Designing a nanobody against peptidoglycan-associated lipoprotein

The target is peptidoglycan-associated lipoprotein from an Acidobacteriota bacterium, and the sequence used may be a single domain of it. The site spans helices, strands and loops, mixing nonpolar patches with charged side chains.

Target sequence: MSLSELNAQAPLSNVFFDYDQAELLGPARATLQQNAEWLQRWSSTRIIVEGHCDERGTNEYNLGLGERRAQAVREYLTSLGIAAGRVTMVSKGEEEPVCTDETESCWTRNRRGNFIITAK

Starting nanobody (VHH), 121 residues: QVQLQESGGGVVGPGGSLRLACAFSGRDVIIDNVAWFRQTPGEERDFVAAINYSGRRISYGDFVEGRFTITRDNAKNTVNLQMNFLKPEDTADYYCAARELSRDGPSKTYWGQGTQVTVSS

All structures and binding outcomes here come from computation, and none has been measured. Numbering runs sequentially along each chain, without an antibody scheme.

At the start, the binder's CDR1 and CDR2 loops meet the target stretch from E95 to C99, while CDR3 reaches target A10, L12, F16, T108 and R109. Binder framework residue F47 rests on target S4, E5 and A8. Each design is made from and compared with the current lead, initially the starting nanobody. Substitutions always name binder residues.

What does L101Y do to a CDR3 position where leucine sits against target V98 and R112?

Prediction: The substitution is harmful and is dropped. Tyrosine keeps both neighbors, reaches target F16 and hydrogen-bonds to target N14 and, through its backbone, R109. However, the salt bridge from binder D32 to target R112 is lost, and binder R57 comes near the similarly charged target K92. The larger ring may disturb more than it adds.

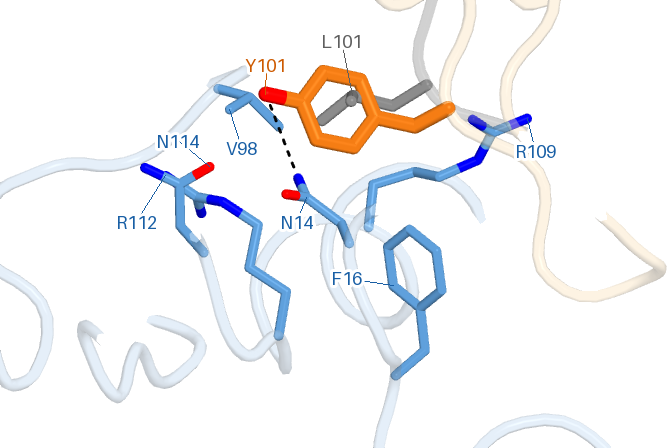
L101Y among target N14, F16, V98, R109 and R112, with the old side chain gray, the new one orange and target residues blue. Dashes in these pictures mark polar contacts in a single prediction; some don't hold up in repeat predictions, and the text doesn't count them.

Binder Y53 in CDR2 lies against target P97, V98 and C99. How does Y53F, which removes its hydroxyl, fare?

Prediction: It is harmless, with no clear gain, so the current lead keeps tyrosine. Phenylalanine covers the same patch and also touches target T100, suggesting that the ring does the work here.

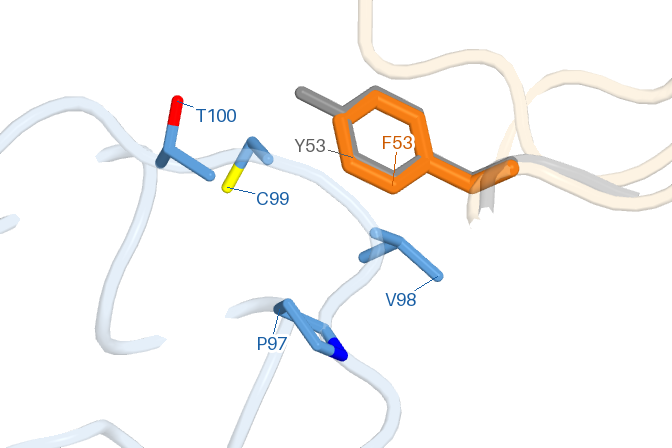
Y53F beside target P97, V98, C99 and T100.

What happens when L101F replaces the leucine next to target V98 and R112 with a purely nonpolar ring?

Prediction: This design is very harmful, and leucine stays. The nanobody cannot be placed reliably on the target, so there are no contacts to explain the result.

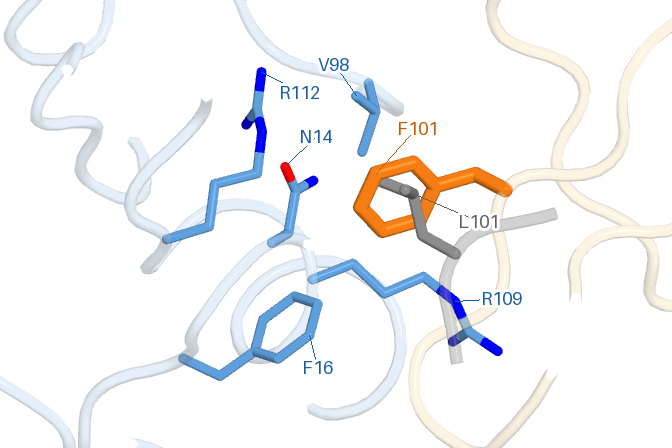
L101F with target N14, F16, V98, R109 and R112.

Binder I30 in CDR1 touches target V98, C99 and R109. Binder R103 in CDR3 lies against target F16, T108 and R109 and hydrogen-bonds to T108. What comes of I30V+R103P?

Prediction: The pair is helpful and becomes the current lead. Both new residues keep their predecessors' packing partners, although the hydrogen bond goes. Proline may steady the loop, and it removes a positive charge beside target R109, but neither substitution can be credited separately.

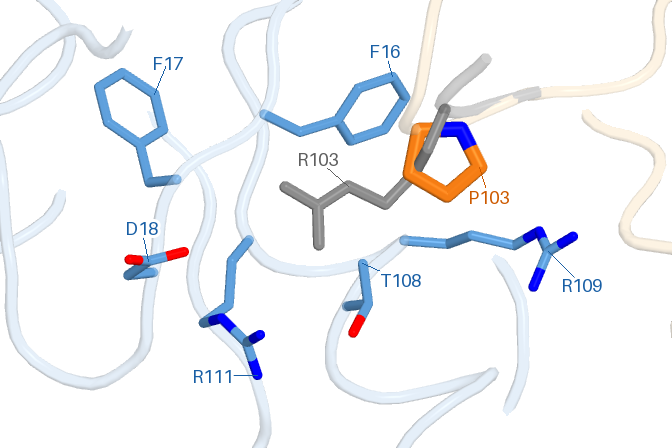
R103P near target F16, T108 and R109.

Binder N33 in CDR1 only grazes target N7. What is the effect of N33L?

Prediction: N33L is helpful and joins the current lead. Leucine settles against target A8, so the gain probably comes from trading an underused polar group for a nonpolar contact.

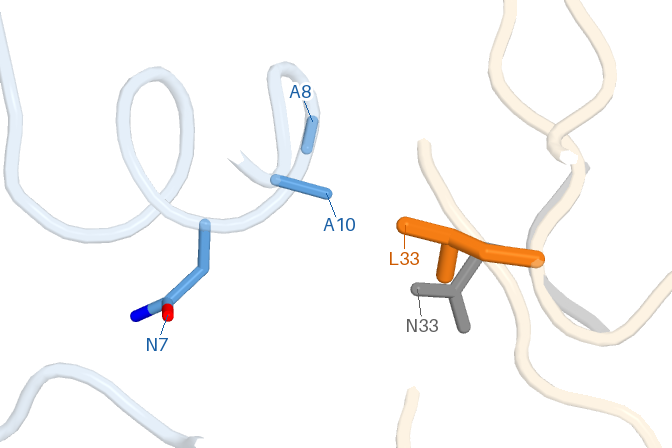
N33L beside target N7, A8 and A10.

In CDR3, binder P103 rests on target F16, T108 and R109, and the backbone of binder S107 hydrogen-bonds to target S13. How does P103K+S107V compare?

Prediction: The combination is very harmful and is discarded. Lysine retains only target T108, while valine touches target S13 without the hydrogen bond. Binder D32 loses its salt bridge to target R112, and binder R99 its bond to the backbone of target L12. CDR3 may have shifted, though either substitution could be responsible.

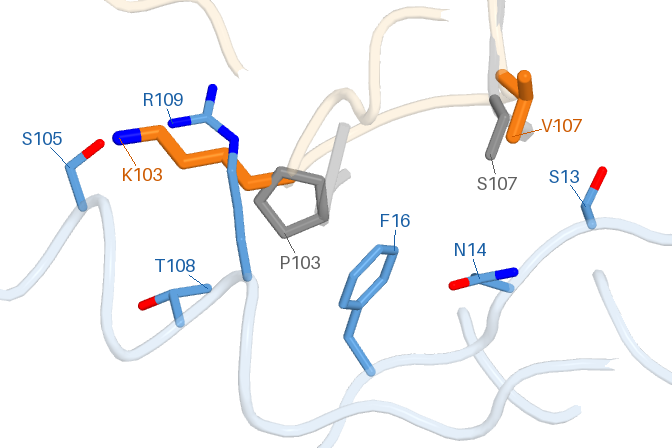
P103K+S107V with target S13, N14, F16, T108 and R109.

What if Y53D puts a short acidic side chain in place of the ring lying on target P97, V98 and C99?

Prediction: The change is very harmful, so tyrosine remains. Aspartate touches only target V98. Binder S54 loses its hydrogen bond to target E96, binder D32 comes off target V98, and binder R57 nears target K92. Since phenylalanine is tolerated, this patch seems to need a broad nonpolar face.

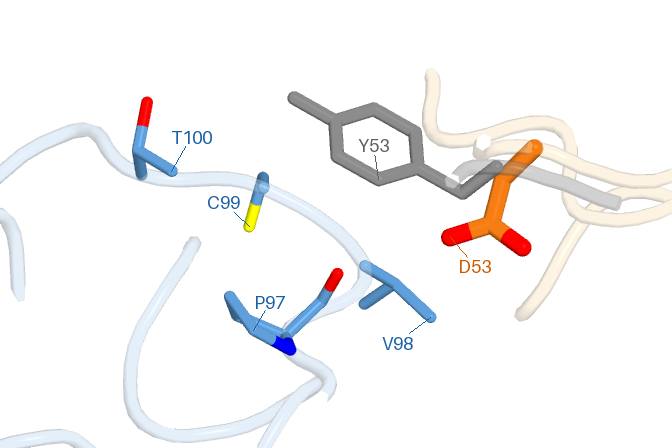
Y53D beside target P97, V98, C99 and T100.

Binder S59 in CDR2 brushes target S4. In the current lead, binder L101 touches target N14 and V98, and its backbone hydrogen-bonds to target R109. What does S59N+L101I do?

Prediction: Together they are harmful, and neither is kept. Asparagine still scarcely meets target S4. Isoleucine keeps the backbone bond and target V98 but trades target N14 for F16 and R109. Binder D28 loses its hydrogen bond to target S105 and salt bridge to R109, and binder R56 its packing against target E96. Branching near the backbone may fit poorly, but that effect is not isolated.

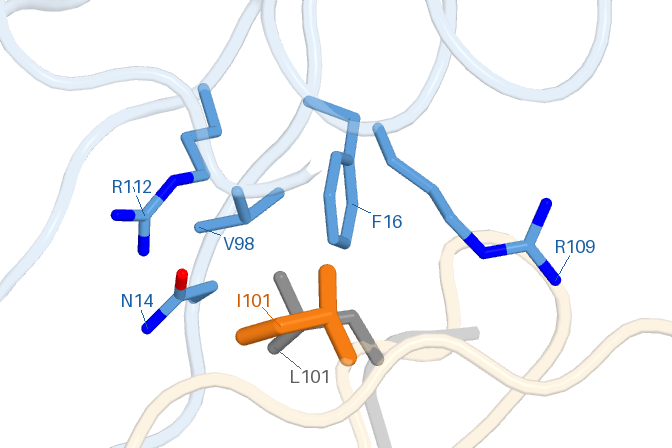
L101I among target N14, F16, V98, R109 and R112.

Binder D28 in CDR1 hydrogen-bonds to target S105 and holds target R109 through a salt bridge and a backbone hydrogen bond. What follows when D28N removes the charge?

Prediction: The substitution is harmless, and the current lead is unchanged. Only the backbone bond survives, and binder R57 approaches target K92. The aspartate's side-chain interactions apparently add little.

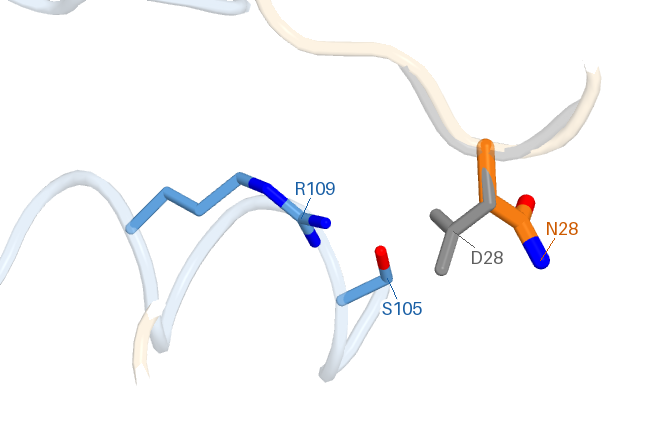
D28N beside target S105 and R109.

How does L101G, which removes the side chain touching target N14 and V98, affect the design?

Prediction: Glycine is very harmful and is rejected. It makes only faint contact with target F16 and R109. Binder D32 loses its bridge to target R112 and binder P103 comes off target R109, although binder R99 gains a bond to the backbone of target A10. An unfilled space and a looser loop are plausible causes.

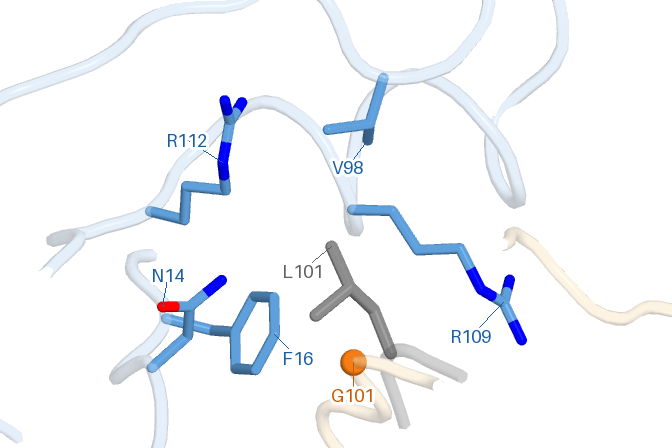
L101G with target N14, F16, V98, R109 and R112.

Binder R99 in CDR3 leans on target A10 and hydrogen-bonds to the backbone of target L12. What is the result of R99M?

Prediction: It is very harmful, so arginine stays. Methionine hardly reaches target A10, and the bridge from binder D32 to target R112 disappears. Its side chain cannot donate a hydrogen bond, which probably costs the loop an anchor.

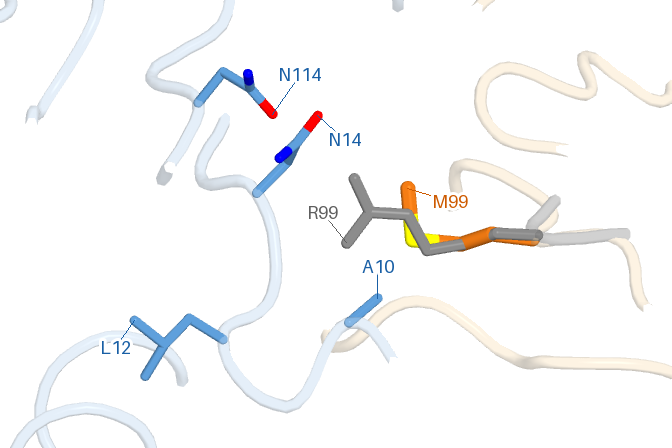
R99M near target A10, L12, N14 and N114.

Binder R57 in CDR2 forms a salt bridge with target E50 and lies on target I116, while binder S107 has its backbone bond to target S13. What about R57W+S107E?

Prediction: This pair is very harmful and is set aside. Tryptophan leaves both partners for target N7. Glutamate touches target S13 and hydrogen-bonds to target N14 but lacks the original backbone bond. Binder S59 gains a hydrogen bond to target S4, and binder R99 switches its bond from target L12 to A10. The new bonds apparently do not repay the losses, and each substitution's share is unclear.

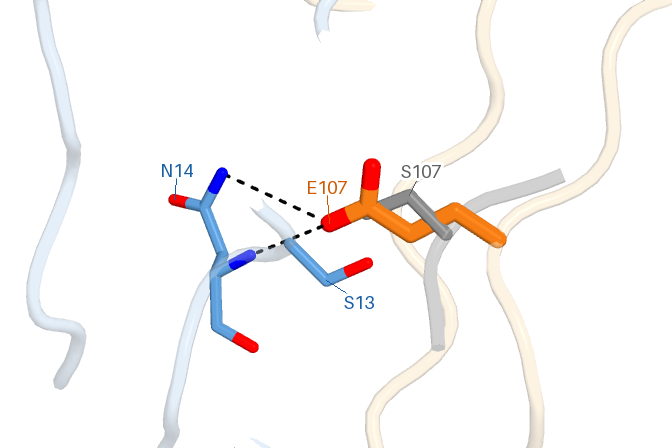
S107E beside target S13 and N14.

What does R57G alone do, taking away the side chain that meets target E50 and I116?

Prediction: The substitution is harmful, and the current lead keeps arginine. Glycine has no lasting target contact, and neighboring binder R56 stops packing against target E96. The long side chain likely helps seat this edge of CDR2.

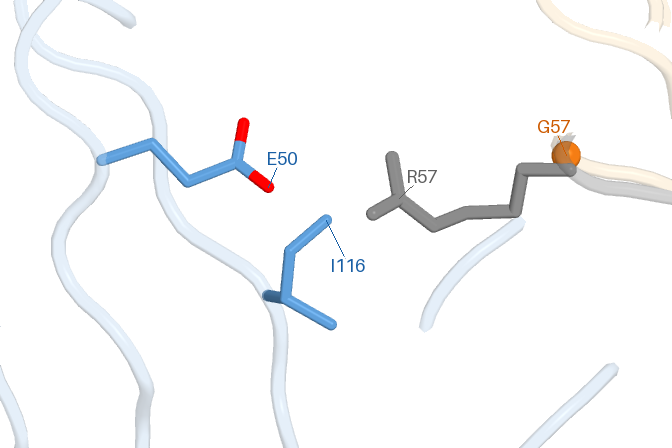
R57G with target E50 and I116.

Binder S107 holds target S13 through its backbone. How does S107D change things?

Prediction: S107D is helpful and enters the current lead. Aspartate preserves that bond, fits against target S13 and N14, and hydrogen-bonds to both the backbone and side chain of N14. Its short carboxylate seems able to reach these donors without displacing the loop. Glutamate also reaches N14, but appears only alongside R57W, so the two acids cannot be compared directly.

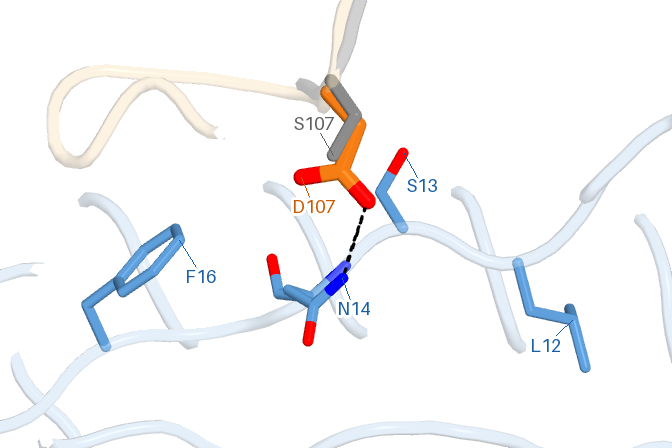
S107D near target L12, S13, N14 and F16.

Binder S54 in CDR2 hydrogen-bonds to target E96, and binder L101 now touches target N14, F16 and V98, with its backbone bonded to target R109. What does S54T+L101F bring?

Prediction: The design is harmful and is not carried forward. Both residues keep their contacts, with threonine adding packing against target E96 and P97, and phenylalanine against target R109 and R112. Yet binder D32 loses its bridge to target R112, and binder R99 swaps target L12 for A10 as its bonding partner. The resemblance to L101Y suggests crowding by the ring, though S54T may contribute.

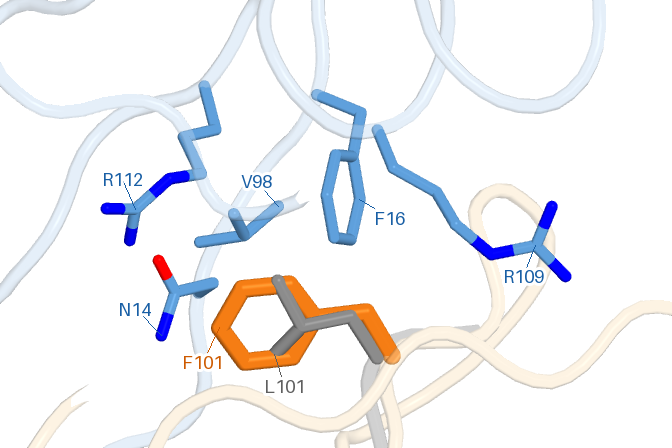
L101F among target N14, F16, V98, R109 and R112.

Binder S102 in CDR3 makes only glancing contact with target F16. What happens with S102K?

Prediction: Lysine is harmless but brings no advantage, so serine stays. It too just skims target F16, and a salt bridge from binder E100 to target R109 is lost at no evident cost. The position seems peripheral.

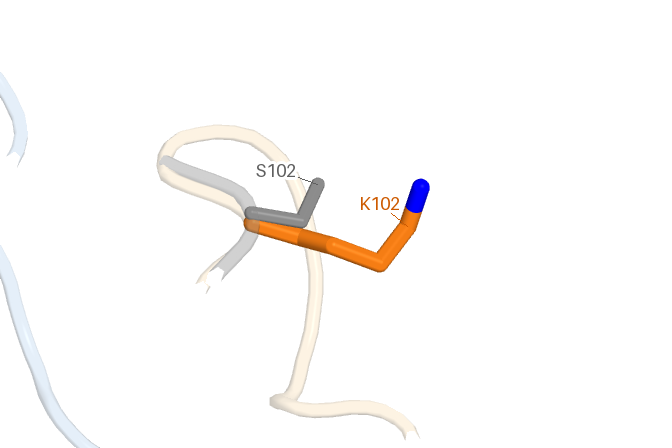
S102K, with no target residue near enough to be drawn.

The best design overall carries I30V+N33L+R103P+S107D. It is predicted to be far better than the starting nanobody, and its interface is modelled with confidence.

Final sequence: QVQLQESGGGVVGPGGSLRLACAFSGRDVVIDLVAWFRQTPGEERDFVAAINYSGRRISYGDFVEGRFTITRDNAKNTVNLQMNFLKPEDTADYYCAARELSPDGPDKTYWGQGTQVTVSS

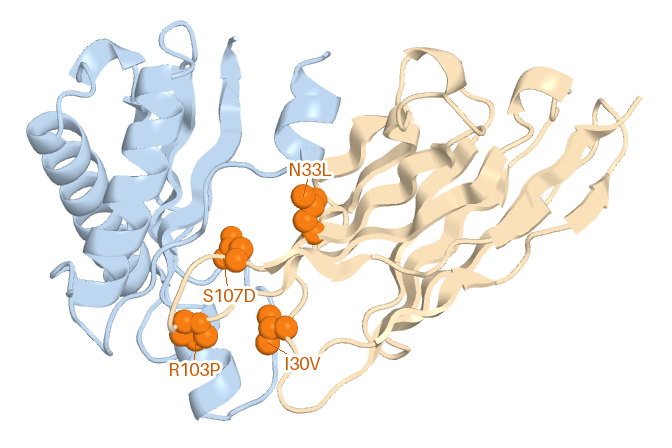
The whole final complex, with the target pale blue, the binder pale orange and side chains that differ from the start as orange spheres.

Against this target, the predictions favor nonpolar side chains of well-matched size: an aromatic ring at binder position 53 over target P97, V98 and C99, leucine at 33 against target A8, and leucine at 101 among target N14, F16 and V98. Binder V30 and P103 are favored as a pair, both touching target R109.

They also favor specific polar anchors: binder D107 at target S13 and N14, binder R99 at the backbone of target L12, and binder D32 paired with target R112. That salt bridge is never tested directly, but every design seen to lose it is predicted to be harmful. Arginine is preferred at binder 57, where it lies on target I116, although its bridge to target E50 is absent from the final model. Binder positions 28 and 102 look more forgiving.

The predictions argue against aromatic rings or glycine at binder 101, aspartate at 53, and giving up the arginines at 57 and 99. Added contacts look most useful when they leave the existing anchors in place.